# A minibinder interface with a GNAT family acetyltransferase

Target, an acetyltransferase (GNAT) family protein from Alphaproteobacteria: MVGTLQITFLAGLSRKGAWRGQIEAVRVAGHRRSGGIGRQMMEWAIAQCRARGCSLVQLTTDRSRADAHRFYESLGFIGSHLGYKKSL

Starting minibinder, 72 residues: MKENEIELPLKANKDGWKIATKILKKFMEIMEKKGQPLTFTLSISDEDNMKIKPRADLSKKEMKKIVKKVLK

Co-folded model of the target and the binder:
């Protein structure tokens, strides 16, 4: 497996009924990581969200992964919010 | 409520991306009318092959029917 992406489309009831795309997993093998396959999958997913009329597409990533941060920022994502997790 | 998931192998080329898009659009249309979420996994292998996996609160029979209609 070279790369994988999972996205969930949520039936929107917040913010005037707008739909939301949630990207839950993106993985690309190291030898293909130079933005080729990963960028293609992400651009495809973003395009589907836009065509669907989603008001936004969102994801979270580990704070320690600077390369992932640069990649997502190059696609237009903004780290505008803080994510909290509680282990159970 | 129980979500089901099906898997469809495709070529990782222009036609495969087109088919993935058509299948996603049809599932999105249906799930929008039901007011229910859709999860969609796309995977690309080392050999010009991809797989898509829609997951939704539909029977596998219904999901396969959707795919067959898109592929006709």
């Amino acid at each position: 497996m070279v790369g994988t992406l999972q996205i969930t489309f949520l039936a929107g009831l917040s913010r005037k009924g707008a739909w939301r795309g949630q990207i839950e997993a993106v993985r690309v093998a190291g030898h293909r990581r130079s933005g080729g396959i990963g960028r293609q999958m992400m651009e495809w997913a973003i395009a589907q969200c836009r065509a669907r009329g989603c008001s936004l597409v969102q994801l979270t990533t580990d704070r320690s992964r600077a390369d992932a941060h640069r990649f997502y920022e190059s696609l237009g994502f903004i780290g505008s919010h803080l994510g909290y997790k509680k282990s159970l | 409520m129980k979500e089901n998931e099906i898997e469809l192998p495709l070529k990782a080329n222009k036609d495969g991306w087109k088919i993935a898009t058509k299948i996603l659009k049809k599932f999105m249309e249906i799930m929008e009318k039901k007011g229910q979420p859709l999860t969609f996994t796309l995977s690309i292998s080392d050999e010009d092959n991809m797989k898509i996996k829609p997951r939704a609160d539909l029977s596998k029979k219904e999901m396969k029917k959707i795919v067959k209609k898109v592929l006709k």

The site lay along the target's N-terminal strand and a neighbouring helix. The binder's second strand paired with that strand through backbone hydrogen bonds, from target V2 to F9. The binder's first helix covered target Q40, M41, W44, Q48 and R52 on the helix, and reached the target strand residues F9 and W19. All structures and binding effects described here were computed, not measured. Each round was compared with the current lead, initially the starting design.

## The paired strand and the surface around target F9

Round 1 tested L38V in the binder's second strand, where the leucine lay against target F9 and shared a backbone hydrogen bond with it. The predicted binding call for L38V was no real change. Valine kept both interactions, suggesting that a shorter hydrophobic side chain sufficed. The substitution was not retained.

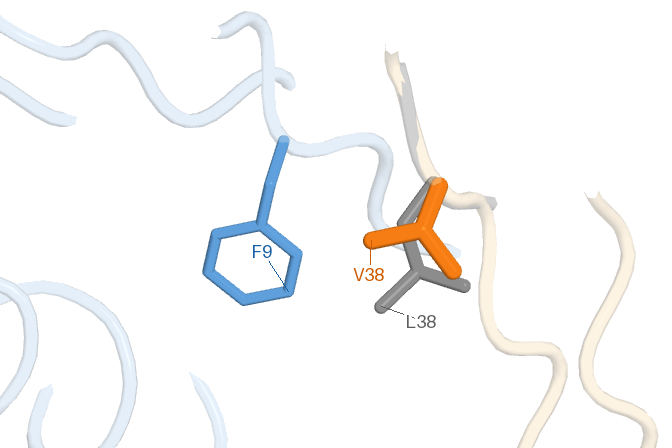
L38V beside target F9, with the old side chain in gray, the new one in orange and the target in blue. The close-ups each come from a single predicted structure, whose polar contacts are dashed; the description keeps to bonds found in a majority of the models.

Round 2 introduced L42H further along the strand. The leucine touched target M41 and W44, while its backbone bonded to target T4 and L5. What L42H did to predicted binding was weaken it greatly. Histidine kept the same partners, so the contacts alone did not explain the loss. Its rigid, polar ring may have fitted poorly against these nonpolar neighbours.

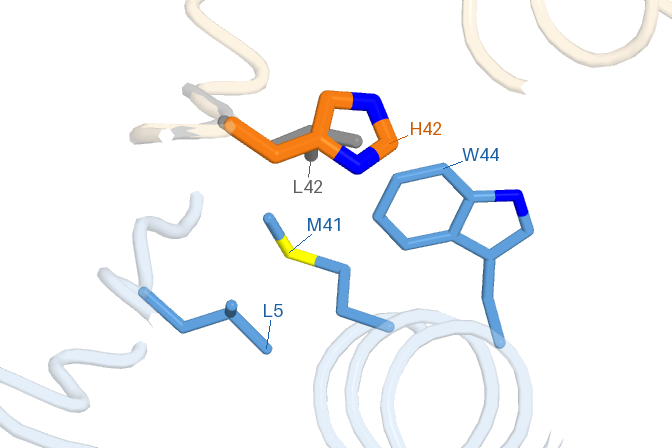
L42H with target L5, M41 and W44.

Round 3 made L42N, again replacing the leucine beside target M41 and W44. Had the binder taken on L42N, the expected result would have been much the same binding. Asparagine held the backbone bonds and target W44 but lost target M41. It is polar yet close to leucine in size, so shape may have mattered more than polarity here. The current lead kept leucine.

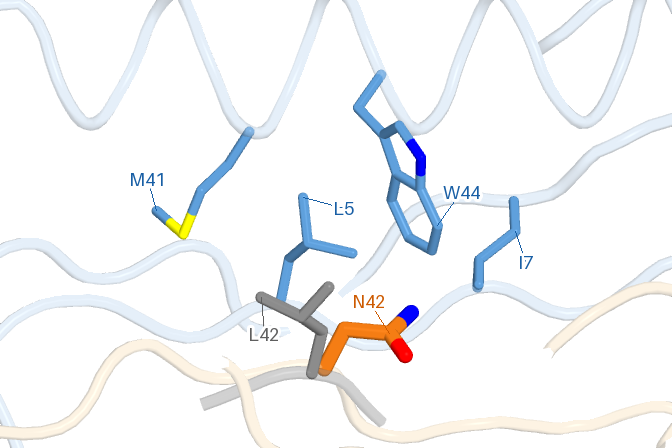
L42N with target L5, I7, M41 and W44.

Round 4 moved to the binder's first helix with M28I, where methionine contacted target F9 and R52. M28I weakened modelled binding to the target. Isoleucine kept those partners and added target W19, but binder L38 lost its packing against target F9. Branching close to the backbone may have disturbed the local fit, despite the added contact.

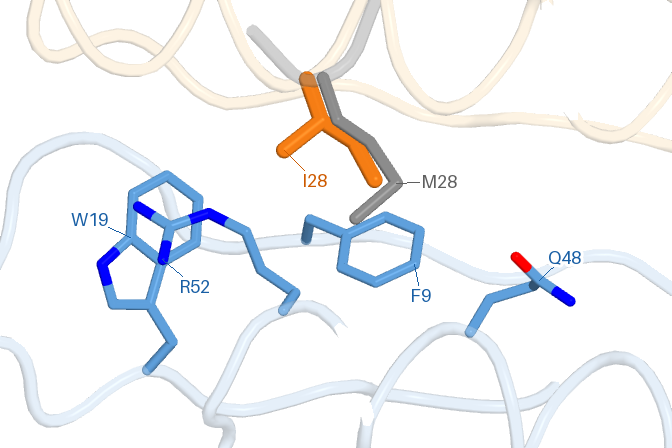
M28I among target F9, W19, Q48 and R52.

Round 5 tried L42K, returning to the leucine that met target M41 and W44. The computed binding call for L42K was a large loss. Lysine preserved those contacts and the backbone bonds, so the cost probably came from fitting a long, charged side chain into nonpolar surroundings. Like histidine, it extends further than leucine or asparagine.

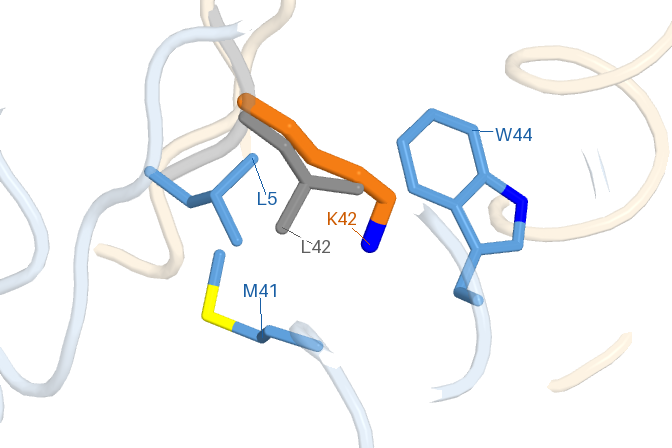
L42K with target L5, M41 and W44.

## The binder loop and the helix face over target W44

Round 6 placed G35A in a binder loop, where glycine only grazed target A11. What G35A did to predicted binding was leave it about as it was. Alanine made the same marginal contact, its methyl group apparently finding little to engage. The starting design remained the current lead.

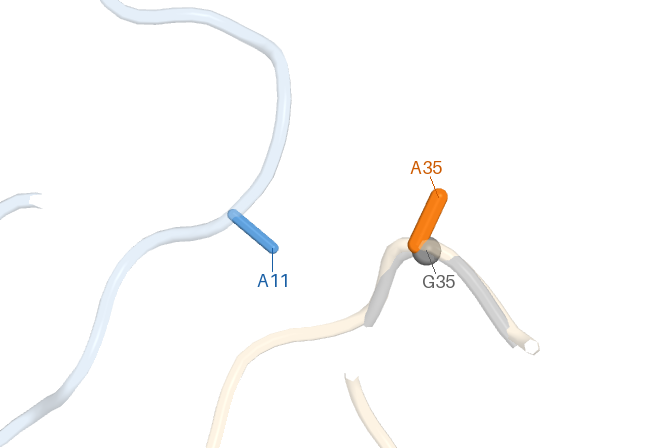
G35A near target A11.

Round 7 tested W17Y in the binder's first helix, where tryptophan spanned target Q40, M41 and W44. With W17Y in the binder, the modelled result was essentially no change in binding. Tyrosine reached only target W44, but contacts appeared elsewhere, including binder A20 with target W44 and binder T21 with target Q48. These may have compensated for the smaller ring. Tryptophan stayed.

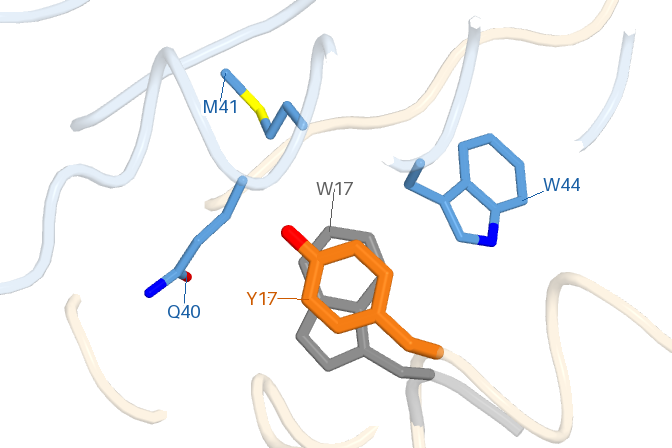
W17Y with target Q40, M41 and W44.

Round 8 made T21N, one helical turn along, at a threonine that hydrogen-bonded to target W44. T21N left predicted binding about the same. Asparagine supplied that bond too, which may be why it was tolerated even though binder W17 and L42 lost touch with target M41. It was not carried forward.

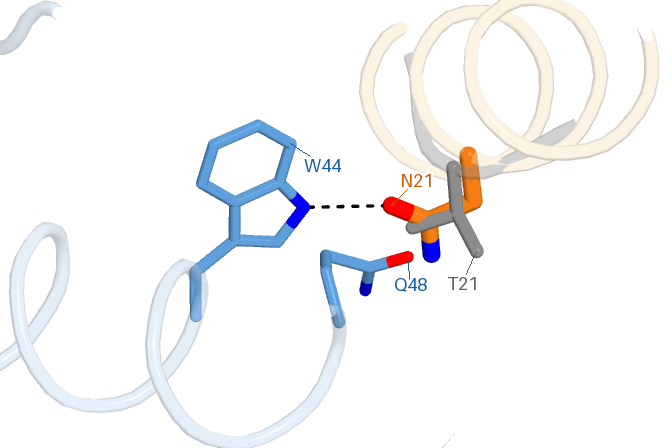
T21N beside target W44 and Q48.

## Along the strand pairing

Round 9 introduced L38W at the leucine that met target F9 through both side chain and backbone. The predicted call for L38W was a loss of binding. Tryptophan still touched target F9, but the backbone hydrogen bond disappeared, as did the bond from binder T39 to target T8. The bulky ring probably pushed this end of the pairing apart, which the smaller valine had not done.

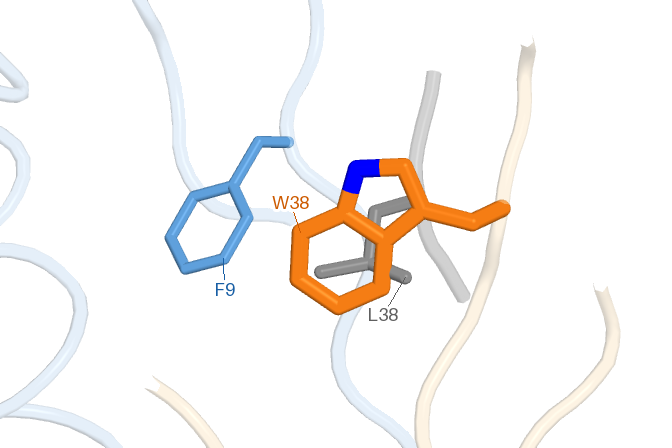
L38W beside target F9.

Round 10 tried S45F at the other end of the binder strand, where serine lay just within reach of target M1 and V2. What S45F did to computed binding was leave it largely as it stood. The ring rested on target M1, but a contact with a presumably mobile chain end may have been worth little. Serine was kept.

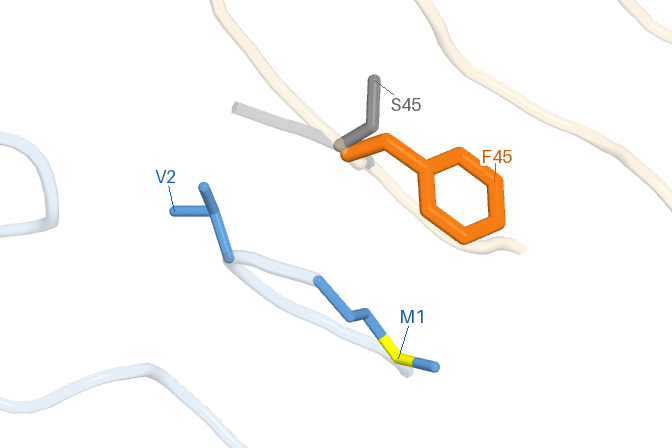
S45F near target M1 and V2.

Round 11 tested F40L in the middle of the strand. The phenylalanine touched target W44 and paired through its backbone with target I7. Had the binder adopted F40L, no clear change in binding would have been expected. Leucine maintained both interactions, suggesting that an aromatic ring was not essential. The current lead was unchanged.

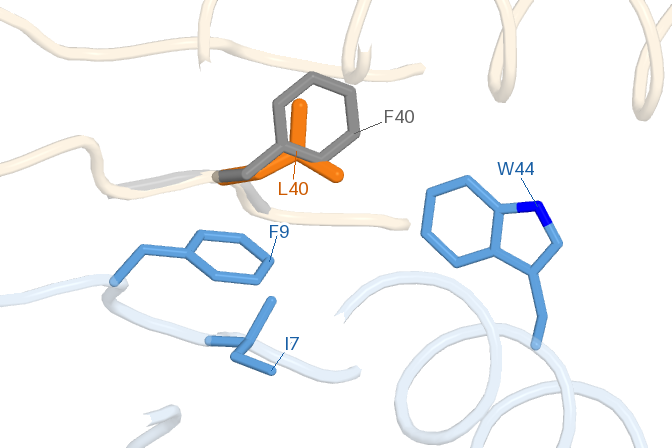
F40L with target I7, F9 and W44.

Round 12 made T39P, replacing a threonine that lay against target Q6 and hydrogen-bonded to target T8. T39P weakened predicted binding. Proline touched target T8 but lost the hydrogen bond and the contact with target Q6. Those losses were the likely cause, and proline's constrained backbone may also have suited the strand poorly.

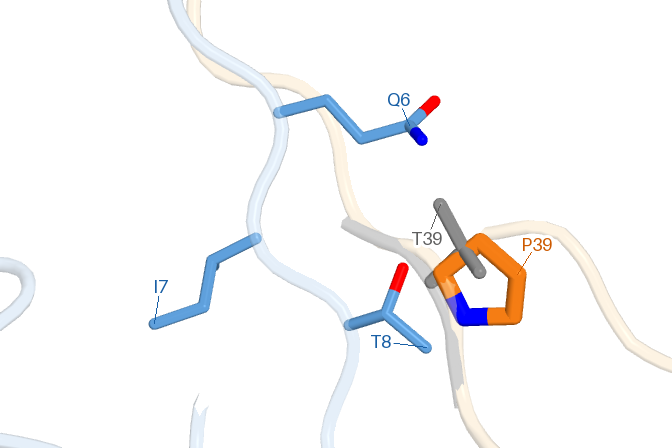
T39P alongside target Q6, I7 and T8.

## Around target F9, W19 and R52

Round 13 introduced M28F at the helix methionine that contacted target F9 and R52. The modelled binding call for M28F was a gain, and this design became the current lead. Phenylalanine kept both partners and reached target W19, while binder T21 gained packing and a hydrogen bond with target Q48. Isoleucine at binder position 28 had touched the same residues and fared worse, so the difference probably lay in shape. A flat ring can fit against aromatic neighbours and an arginine in ways that a branched aliphatic group cannot.

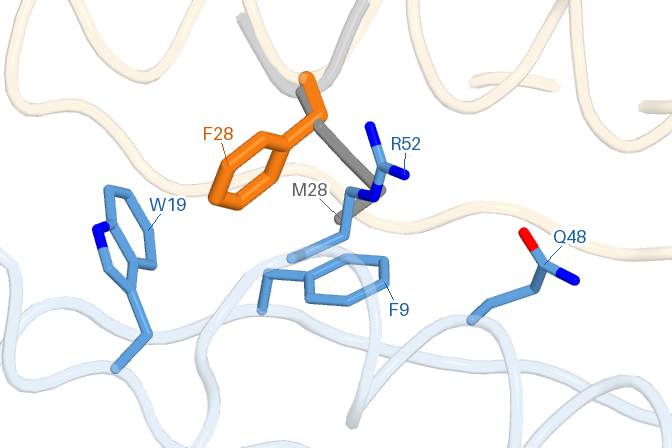
M28F among target F9, W19, Q48 and R52.

Round 14 tested L24I on the M28F background, where the helix leucine touched target F9, W44, Q48 and R52. What L24I did to predicted binding was leave it roughly level. Isoleucine retained only target W44, suggesting that the other contacts from this position contributed little. It was not adopted.

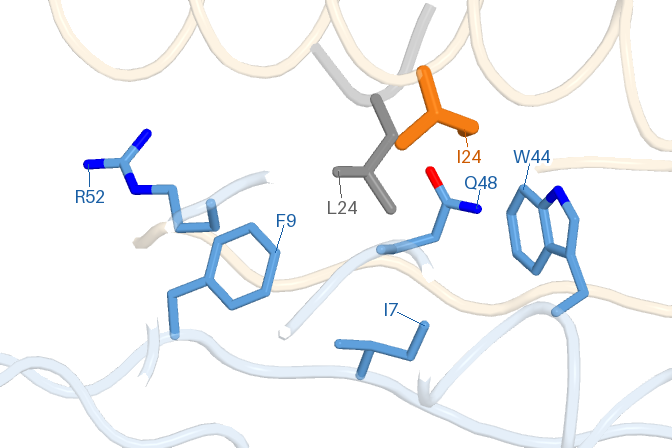
L24I with target I7, F9, W44, Q48 and R52.

Round 15 repeated L38V, now alongside M28F. The leucine still lay against target F9 and bonded to its backbone. Once the binder took on L38V, the computed result was improved binding, and M28F+L38V became the current lead. Valine preserved both interactions, binder F40 traded target W44 for target F9, and binder T39 gained packing against target T8. Less favourably, binder T21 lost its hydrogen bond to target Q48, and binder K25 approached the similarly charged target R52.

Since L38V had been neutral in round 1, its benefit appeared to depend on binder F28. The smaller valine may have left room for the binder's rings to settle around target F9.

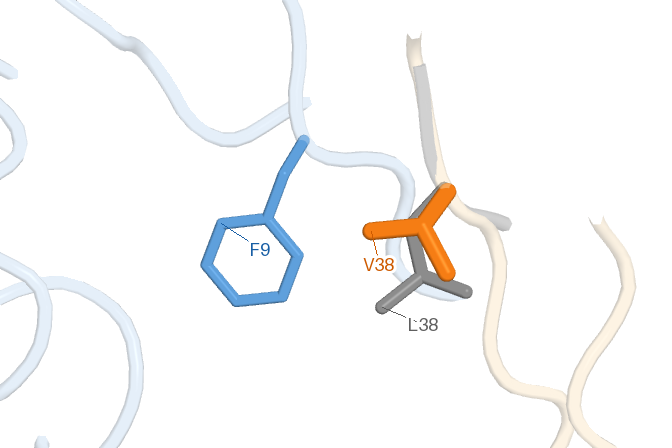
L38V next to target F9.

## The strand edge and the first helix

Round 16 made S45T, at the serine that brushed target M1 and V2. S45T left modelled binding essentially unchanged and was not kept. Threonine engaged those residues just as faintly. Together with S45F, this suggested a peripheral position with little preference for side-chain size.

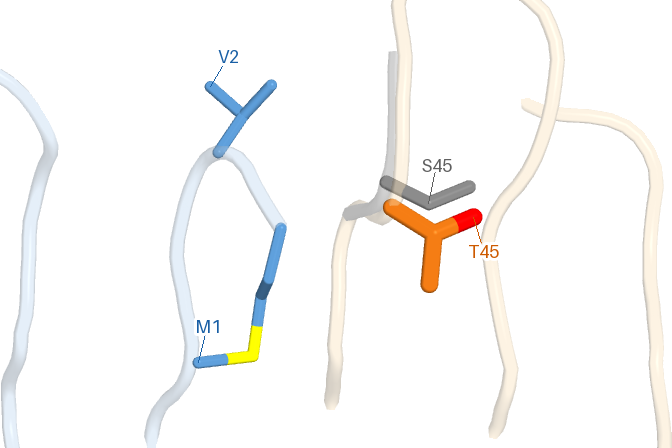
S45T near target M1 and V2.

Round 17 tried T39H. In the current lead, this threonine touched target Q6 and T8 and hydrogen-bonded to the latter. The predicted binding call for T39H was a loss. Histidine kept both interactions with target T8 but, like proline, gave up target Q6. A hydrogen bond alone therefore seemed insufficient, and threonine's compact shape and preference for strands probably mattered too.

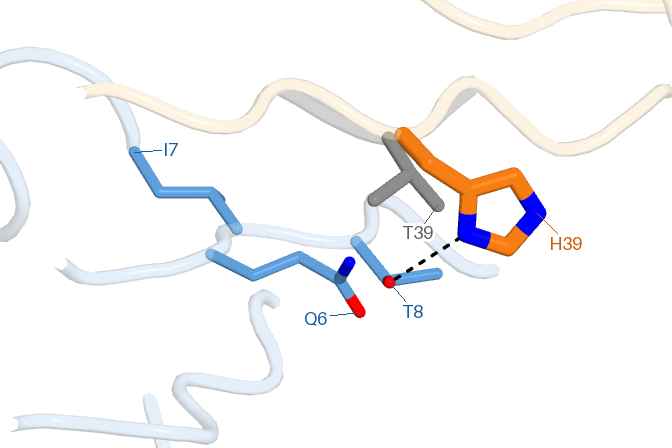
T39H alongside target Q6, I7 and T8.

Round 18 introduced L24V, shortening the leucine that reached target F9, W44, Q48 and R52. What L24V did to expected binding was leave it much as before. Valine lost only target R52, binder A20 met target W44, and binder K25 no longer sat close to the target arginine. These small shifts may have cancelled out, and leucine stayed.

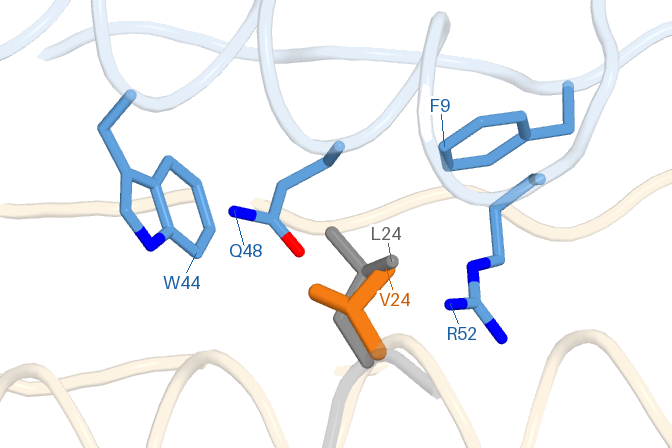
L24V with target F9, W44, Q48 and R52.

Round 19 tested D15E in the binder's first helix, at an aspartate with no lasting target contact. Had the binder taken on D15E, predicted binding would have been about the same. Glutamate also found no consistent partner, probably because the position lay too far from the target. It was not retained.

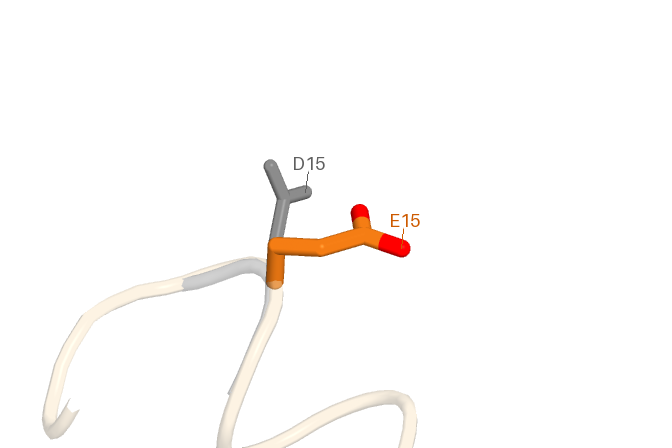
D15E, with no target residue near enough to be drawn.

## The whole interface

The best design overall was M28F+L38V, predicted to bind better than the start and with a confidently modelled interface.

Final sequence: MKENEIELPLKANKDGWKIATKILKKFFEIMEKKGQPVTFTLSISDEDNMKIKPRADLSKKEMKKIVKKVLK

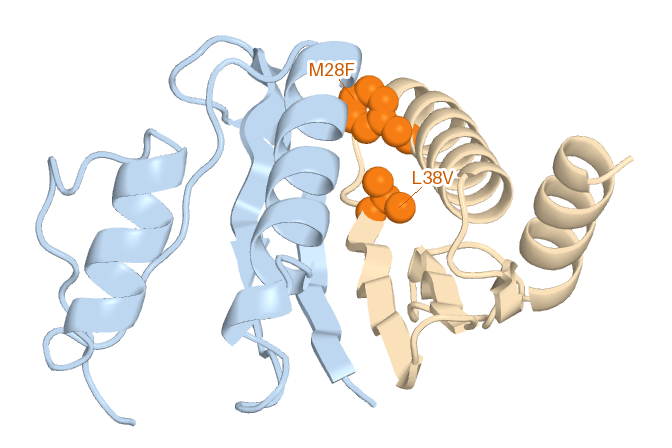
The final complex, with the target in pale blue, the binder in pale orange and the side chains changed by M28F+L38V as orange spheres.

The predictions favoured a binder that paired a strand with the target's N-terminal strand and laid a helix over the adjoining hydrophobic surface. Binder positions 38, 40, 42 and 44 carried the backbone pairing, and their side chains met target I7, F9, I37, M41 and W44. The preferred arrangement around target F9, W19 and R52 was an aromatic ring at binder position 28, accompanied by a small hydrophobic residue at 38.

Elsewhere on the binder strand, the predictions favoured threonine at 39 and a leucine-sized side chain at 42, and accepted either phenylalanine or leucine at 40. On the binder helix facing target W44, they accepted tryptophan or tyrosine at 17, a small hydrogen-bonding residue at 21 and an aliphatic one at 24. Substitutions at the peripheral binder positions 15, 35 and 45 made little difference. The choices to avoid in the binder were isoleucine at 28, tryptophan at 38, proline or histidine at 39 and, with the largest predicted losses, histidine or lysine at 42.